# Editing a minibinder against a bacterial restriction endonuclease

The target, a bacterial restriction endonuclease: MSALRDRGIVRSSNNPVADYTETLVSRVLGLSLESQSQAGYDARGTDGTRYQIKGRRLTPHNKSTQLSALRNLALRPFDTLAAVVYATDLSVLYGALIPIEVVAELSRFSTHSNSHIFLFRRNVLEDSRVTDITAALSAP

The starting binder, an 83-residue helical minibinder: LEALFRRLSPAEQERVRAINRAIRREIFGIQRGIIRRIRANPNLSDARFAAYMEEFKRLFLIADIYRVGMTPADAAAEDDDNN

A model of the two together, with the target as the first chain:
Amino acid sequence: MSALRDRGIVRSSNNPVADYTETLVSRVLGLSLESQSQAGYDARGTDGTRYQIKGRRLTPHNKSTQLSALRNLALRPFDTLAAVVYATDLSVLYGALIPIEVVAELSRFSTHSNSHIFLFRRNVLEDSRVTDITAALSAP
Amino acid sequence: LEALFRRLSPAEQERVRAINRAIRREIFGIQRGIIRRIRANPNLSDARFAAYMEEFKRLFLIADIYRVGMTPADAAAEDDDNN
């Protein structure tokens, strides 16, 4: 365990994919990452929009597109979900900006985990309220 | 490598799993270090940013070599919380 992680500059995570996704999305969209833990969101746009950022790396051992748990959606902890699905090599397969209303409509609540479960399948991009950011995330 | 792993004794298999978990953990630590350097340098050029992100991706390819013998429980632990 690195002492540098304990010094608070990096948002702490046990999963490098989450760190990668926050870094990629915030750079590409010009978002400001929250340096302290804030309930319910990871970054802000210059217009004040609050973003939750989630990424999912598909591997030969786990091809699910289920994103990590979404807690307290009824409290509106964020305005927009930025979600990315990657191939094993971290090439971007697809990415989207999804309004929280759409997240709530498409997710299912699990009493076992007390959270919403959202499967970010490619067909989510077919909703007219969803913004496709795949090309923006894939650009050099 | 899977075929070679399966020929090991159960005790040898568990020693290999322990070594591979340790190596993967170190690689993930290096990846977090790359992220820390990016975040500490807000004026990073696009070229330098892309180079760091490419190095990050290459480290996943290296870490994948050390998936040999990984149990479903180990895999689930690594897929924990992407936020």

The site centres on a target helix bearing Asp19, Tyr20, Glu22, Thr23, Leu24 and Arg27, with Pro16 just before it and the loop residues Arg57 and Leu90 alongside. The binder lays its second and third helices over this surface, mixing hydrophobic packing with salt bridges, while its fourth helix leads into an acidic tail.

Structures and outcomes alike are computed rather than measured, with each effect drawn from a comparison of predicted interfaces. Every variant is built on and judged against the best design so far, the incumbent.

## Phe28Tyr, Ile38His and Asp79His

The predicted outcome of Phe28Tyr, Ile38His and Asp79His is a loss of binding. On helix 2, Tyr28 keeps target Pro16 and adds Asn14 and Asn15, while His38 still meets target Thr23. On helix 4, His79 trades a hydrogen bond to target Asn62 for bonds to Arg56 and the Gln66 backbone. Binder Arg67 also comes near target Arg57, a possible repulsion, but the contacts identify no clear culprit.

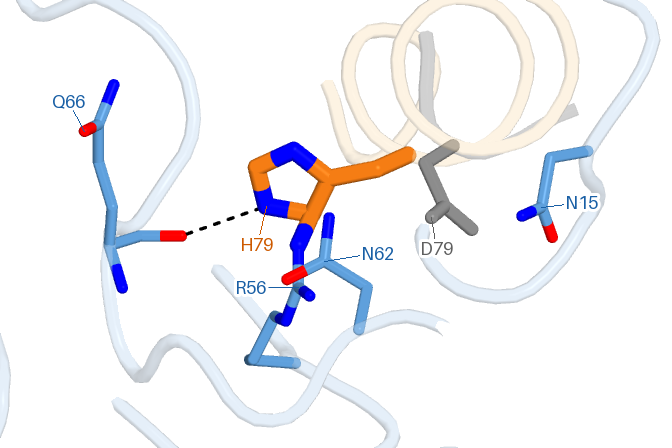
Asp79His, with the old side chain gray, the new one orange, and target Asn15, Arg56, Asn62 and Gln66 blue. Each close-up shows one of several predicted models, with close polar atoms joined by dashes; some don't hold up in repeat predictions, and the text doesn't count them.

## Asp46Pro and Lys57Arg

For Asp46Pro with Lys57Arg, the model returns essentially unaltered binding. At the start of helix 3, proline gives up the salt bridge to target Arg27. Further along, the binder's new arginine keeps the lysine's packing against target Tyr20 and Leu90 and adds a hydrogen bond to Tyr20. The effects may cancel, or both may be small.

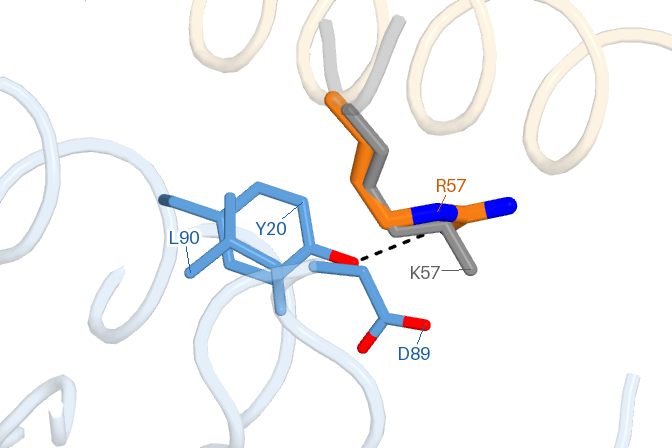
Lys57Arg beside target Tyr20, Asp89 and Leu90.

## Lys57Arg, Phe60Asp and Asn83Ser

Per the model, Lys57Arg, Phe60Asp and Asn83Ser probably leave affinity about where it is. The pose shifts, and the new arginine again bonds to target Tyr20. Asp60, on helix 3, loses the ring's contact with target Pro16 and Val17 but pairs with target Arg57, which may compensate. Terminal Ser83 only grazes target Asp42.

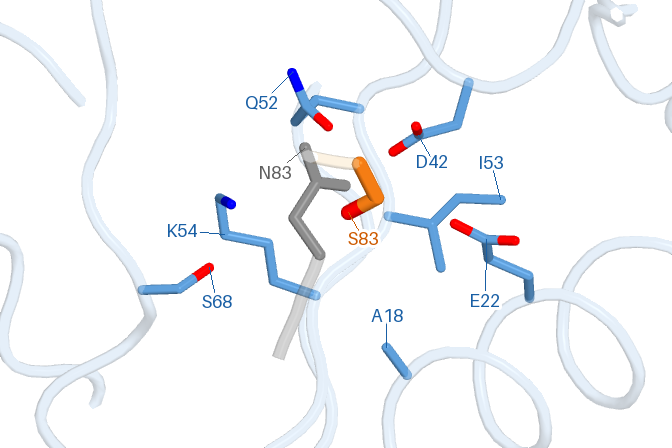
Asn83Ser with target residues including Glu22, Asp42, Lys54 and Ser68.

## Leu44Trp and Ser45Tyr

The computed result of Leu44Trp with Ser45Tyr is a large loss of binding. Both sit in the loop between helices 2 and 3, and both lose their backbone hydrogen bonds to target Arg27. The binder shifts, parting its Asp46 from that arginine and its Ile38 from target Thr23. Two adjacent aromatics may be more than this loop can accommodate.

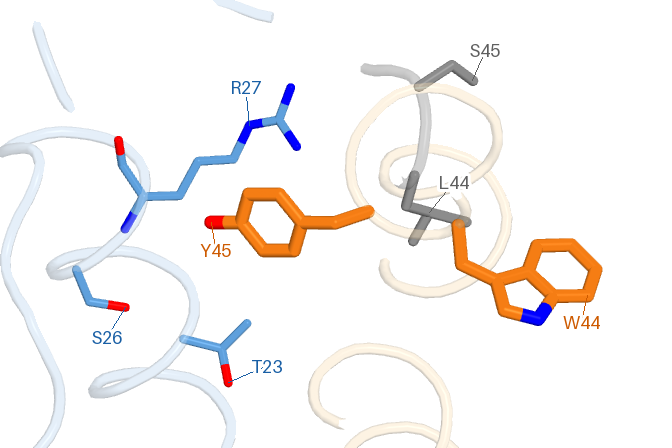
Leu44Trp and Ser45Tyr near target Thr23, Ser26 and Arg27, with the old binder laid onto the new pose.

## Arg7Ala, Asp46Pro and Ala76Asp

Modelling Arg7Ala, Asp46Pro and Ala76Asp gives much the same binding. Binder positions 7 and 76 make no lasting target contact before or after. Pro46 again removes the salt bridge to target Arg27, now without an evident replacement, which suggests that the bridge contributes little.

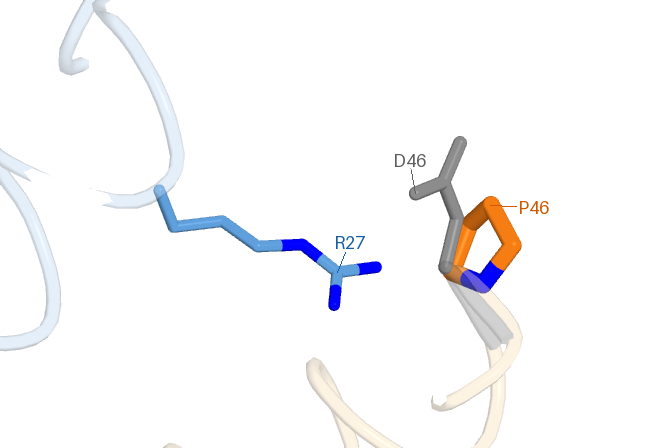
Asp46Pro beside target Arg27.

## Arg39Ile, Leu61Phe and Asp79Ala

Arg39Ile, Leu61Phe and Asp79Ala are predicted to have little effect on affinity. Ile39 drops helix 2's polar links to target Glu22 and Thr23, and Phe61 loses a faint contact with target Asp89. Ala79 exchanges the bond to target Asn62 for a backbone bond to Asn15, while binder Asp81 pairs with target Lys54. These gains may offset the losses.

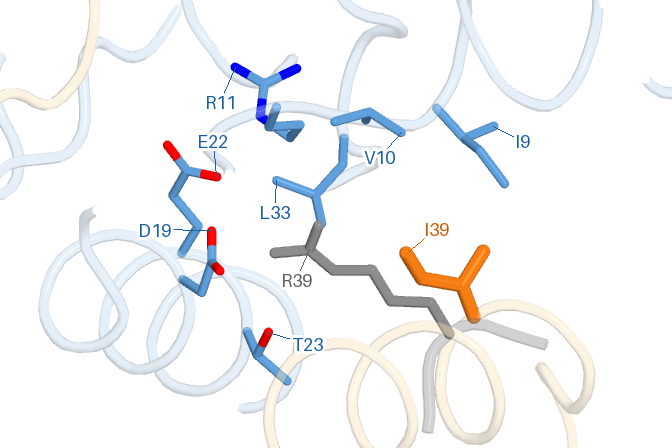
Arg39Ile with target residues including Asp19, Glu22, Thr23 and Leu33.

## Phe28Tyr and Phe60Gln

The predicted outcome of Phe28Tyr with Phe60Gln is improved binding, and this variant replaces the starting design as incumbent. Tyr28 extends from target Pro16 to Asn14 and Asn15. Gln60 releases target Pro16 and Val17 but stays against Arg57 and Leu90, and in the shifted pose binder Ala75 meets target His61.

Both side chains are more polar than those they replace, which plausibly suits neighbouring asparagines and arginine. Neither edit can take sole credit, and Tyr28 also appears in the first variant. Binder Arg67 again approaches target Arg57, so that proximity does not preclude a gain.

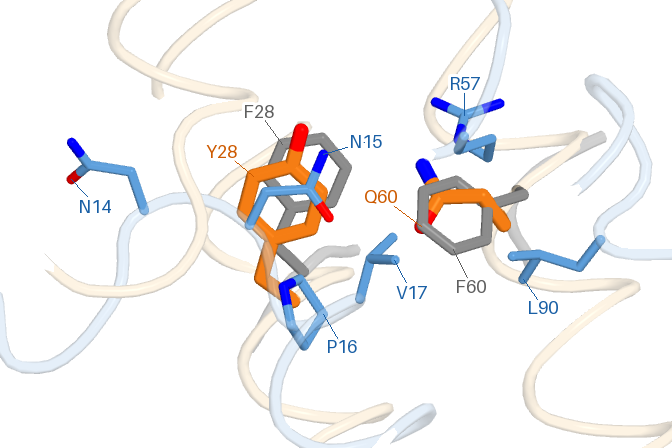
Phe28Tyr and Phe60Gln with target Asn14, Asn15, Pro16, Val17, Arg57 and Leu90.

## Met53Phe and Asn82Asp

For Met53Phe with Asn82Asp, the model shows no appreciable change in binding. Phe53, on helix 3, covers target Tyr20, Thr23 and Leu24 as methionine does, although binder Lys57 leaves Tyr20. Asp82 remains peripheral in the tail. The ring seems to fit without adding anything.

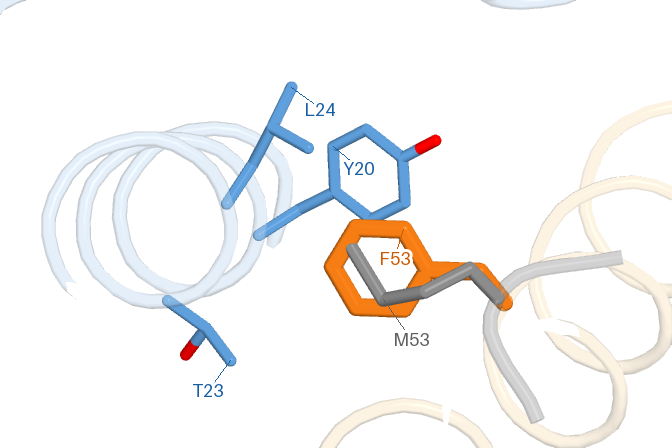
Met53Phe against target Tyr20, Thr23 and Leu24.

## Arg25Leu, Ile38Val and Ala50Gly

Per the model, Arg25Leu, Ile38Val and Ala50Gly probably boost affinity, and all three pass into the incumbent. On helix 2, Leu25 settles against target Ser13, whereas the arginine has no stable partner. Val38 retains target Thr23, and Gly50, like the alanine, stays out of contact.

Binder Arg32 gains a hydrogen bond to the target's Ser12 backbone. Binder Phe49 moves from target Thr23 to Leu24, and binder Met53 loses both. Closer seating against the target's Ser12–Ser13 loop may explain the gain, though no edit is isolated.

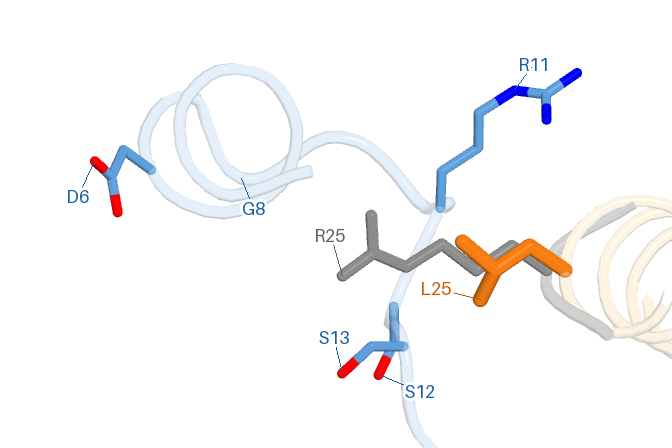
Arg25Leu near target Asp6, Gly8, Arg11, Ser12 and Ser13.

## Met53Val and Glu78His

The computed effect of Met53Val with Glu78His is weaker engagement. Val53 still reaches target Tyr20, but His78, on helix 4, loses the backbone-to-backbone hydrogen bond with target Asn15. Binder Asp80 lets go of target Asn14, and binder Ile35 of target Thr23. A loosened tail could be responsible, as could valine's modest helix propensity.

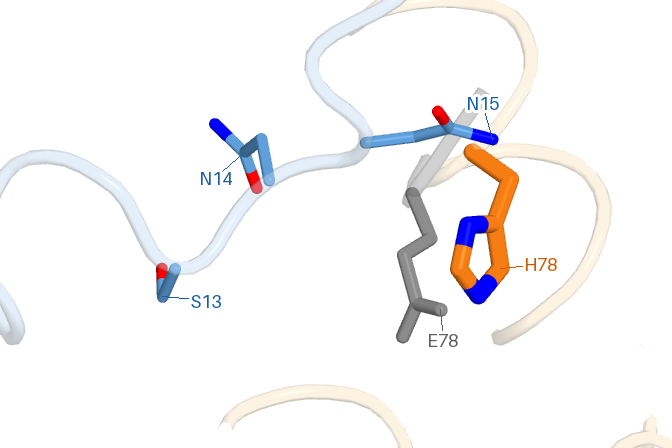
Glu78His beside target Ser13, Asn14 and Asn15.

## Leu25Tyr and Phe56Trp

Modelling Leu25Tyr with Phe56Trp gives impaired binding. Tyr25 leaves target Ser13 and merely brushes Ile9. Trp56, on helix 3, adds target Val17 to Pro16, Tyr20 and Leu90, but the pose moves: binder Tyr28 loses target Asn14 and Asn15, and binder Gln31 loses target Pro16. Extra bulk at either position may unseat helix 2.

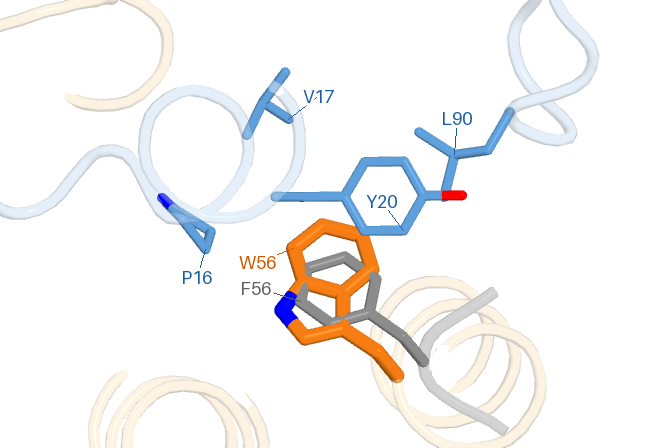
Phe56Trp among target Pro16, Val17, Tyr20 and Leu90.

## Arg39Gln and Asp80His

Arg39Gln and Asp80His are not expected to alter affinity much. Gln39 keeps target Thr23 and Leu33 while losing the Glu22 salt bridge and the bond to the Asp19 backbone, a second hint that this charge is dispensable. His80 holds target Asn14 through its own backbone, which needs no particular side chain.

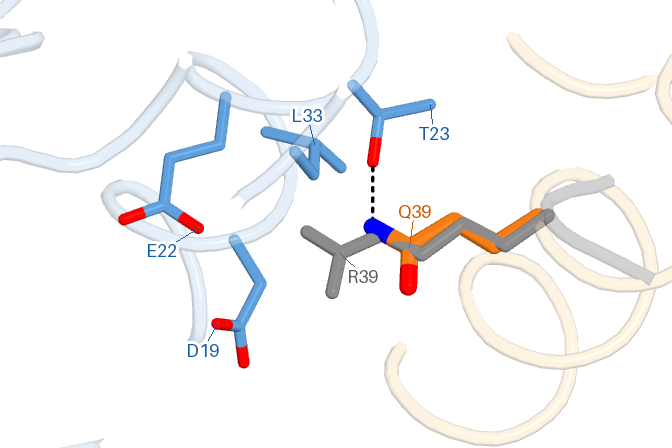
Arg39Gln with target Asp19, Glu22, Thr23 and Leu33.

## Arg32Leu and Phe49Ser

The predicted outcome of Arg32Leu with Phe49Ser is a loss of binding. Leu32 touches target Asn14 and Asp19 but cannot reproduce arginine's salt bridge to Asp19 or its bonds to the Ser12 and Asn14 backbone. Ser49 hydrogen-bonds to target Arg27 but gives up the ring's packing on Leu24, and the pose shifts. Losing either the polar network or the hydrophobic cover could account for the decline.

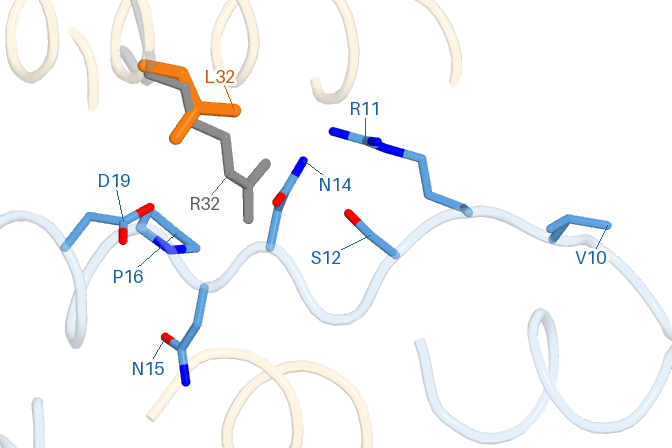
Arg32Leu with target residues including Ser12, Asn14, Pro16 and Asp19.

## Leu44Ala, Asp64Arg and Asp81Ser

For Leu44Ala, Asp64Arg and Asp81Ser, the model returns severely impaired binding. Ala44 preserves the backbone bond to target Arg27. Arg64, on helix 3, loses the salt bridge to target Arg57 and lies against Thr88, while Ser81 loses target Ser68. The pose shifts, binder Asp79 takes over target Arg57, and helix 2 sheds contacts with target Ser12, Ser13 and Asn15. The charge reversal is the likeliest cause, though it is not tested alone.

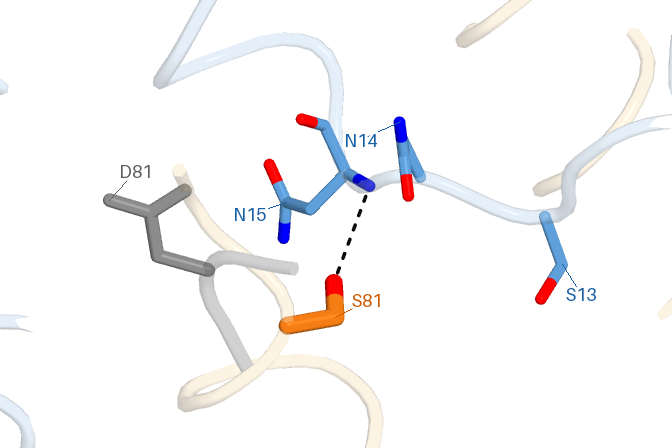
Asp81Ser near target Ser13, Asn14 and Asn15, with the old binder laid onto the new pose.

## Met70Ala, Ala77Asp and Asn82Asp

Per the model, Met70Ala, Ala77Asp and Asn82Asp probably lower affinity. These positions, in and around helix 4, at most skim the target before or after, so their own contacts do not explain it. The effect may be indirect, since binder Arg32 loses its bond to target Ser12, and binder Asp80 its bond to target Asn14.

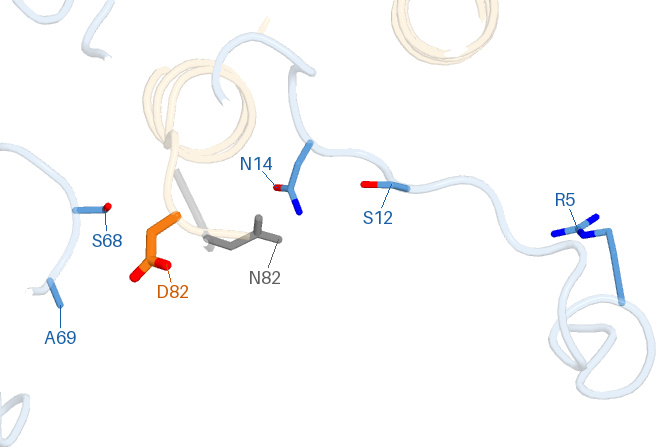
Asn82Asp with target Arg5, Ser12, Asn14, Ser68 and Ala69.

## Ile35Glu, Phe49Met and Gln60Phe

The computed result of Ile35Glu, Phe49Met and Gln60Phe is a large loss of binding. Glu35 hydrogen-bonds to target Thr23 but abandons Tyr20 and puts a carboxylate against Asp19, a likely repulsion. Met49 retains target Arg27 without Leu24. Phe60 recovers target Pro16 and Val17 at the cost of the bond that the incumbent's glutamine makes to Asn15. Binder Val38 and Arg39 also lose target Thr23, so the disruption extends beyond the edited positions.

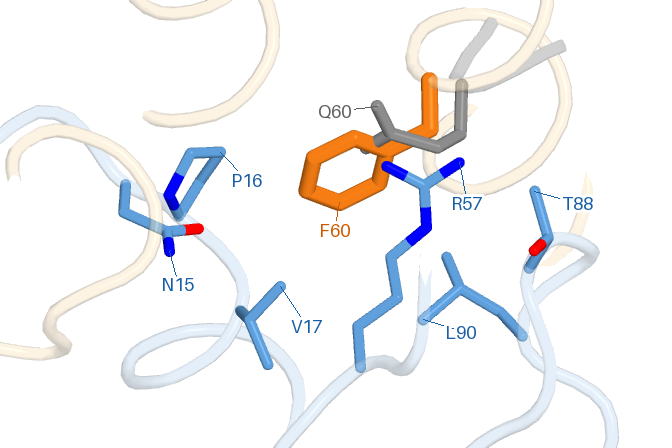
Gln60Phe with target Asn15, Pro16, Val17, Arg57, Thr88 and Leu90.

## Gln31Met and Leu44Tyr

Modelling Gln31Met with Leu44Tyr leaves binding about the same. Met31 rests on target Pro16 as glutamine does, and Tyr44 keeps the backbone bond to target Arg27. Binder position 44 can therefore accept an aromatic, so the earlier loss in this loop may reflect tryptophan specifically, Tyr45, or their combination.

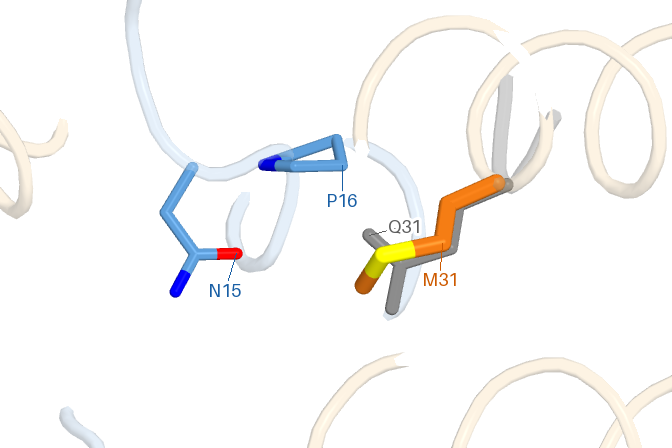
Gln31Met beside target Asn15 and Pro16.

## Leu25Glu and Phe49Ile

Leu25Glu and Phe49Ile are predicted to reduce affinity. Glu25 comes away from target Ser13, and Ile49 reaches target Arg27 but no longer Leu24. Binder Tyr28 also loses target Asn14 and Asn15, as it does in the Leu25Tyr variant, suggesting that leucine helps seat this part of helix 2.

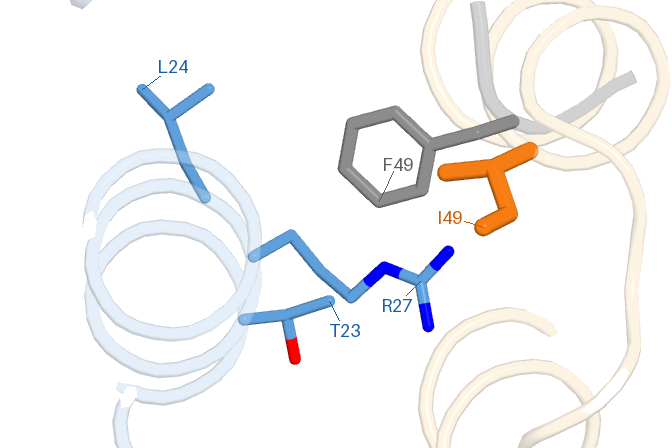
Phe49Ile near target Thr23, Leu24 and Arg27.

## Ser45Thr and Gln60Ser

The predicted outcome of Ser45Thr with Gln60Ser is no real change in binding. Thr45, still small, preserves the backbone bond to target Arg27. The shorter Ser60 loses the bond to target Asn15 and scarcely reaches Arg57 and Leu90. Perhaps in compensation, binder Asp79 picks up target Asn15, and binder Arg67 moves away from target Arg57.

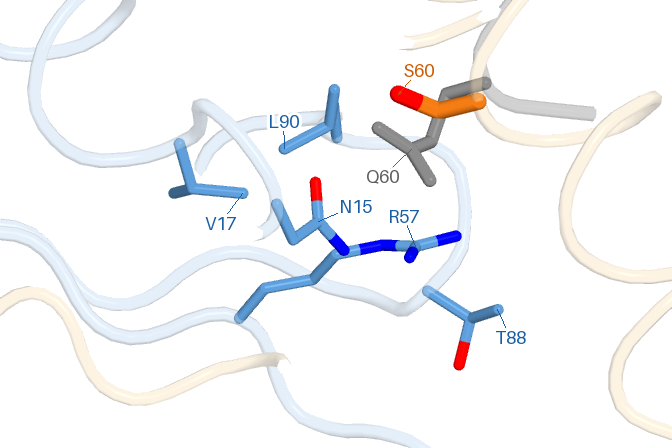
Gln60Ser with target Asn15, Val17, Arg57, Thr88 and Leu90.

## The resulting design

The best design carries Arg25Leu, Phe28Tyr, Ile38Val, Ala50Gly and Phe60Gln. It is predicted to bind far better than the starting design, and its interface is modelled with confidence.

Its sequence: LEALFRRLSPAEQERVRAINRAIRLEIYGIQRGIIRRVRANPNLSDARFGAYMEEFKRLQLIADIYRVGMTPADAAAEDDDNN

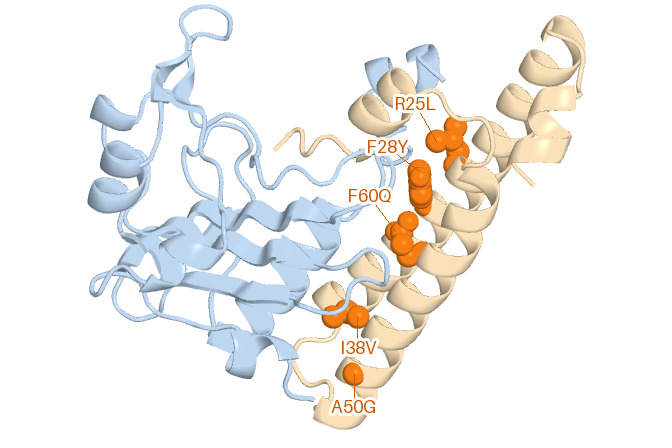
The whole final complex, with the target pale blue, the binder pale orange and the side chains that differ from the start as orange spheres.

## What this target wants from a binder

Because the edits always come in groups, preferences at single positions are inferences. On binder helix 2, the predictions favor close contact with the target's Ser12–Pro16 loop: leucine at 25, tyrosine at 28, and arginine at 32 to link the loop's backbone with target Asp19. Aliphatic side chains at 35 and 38 cover target Thr23.

On helix 3, they favor phenylalanine at 49, spanning target Leu24 and Arg27; every variant replacing it loses Leu24 and fares worse. Methionine or phenylalanine at 53 and phenylalanine at 56 suit target Tyr20. Near target Arg57, a polar residue fits at 60 and an acid at 64. Backbone hydrogen bonds complete the interface, from binder 44 and 45 to target Arg27 and from binder 78 and 80 to target Asn15 and Asn14. The salt bridges from binder 39 and 46 appear optional.

The predictions argue against placing like charges together through an acid at binder 35 or a base at 64. They also disfavor paired aromatics at 44 and 45, enlarging 25 and 56 together, and changes around the tail that loosen its hold on the target loop.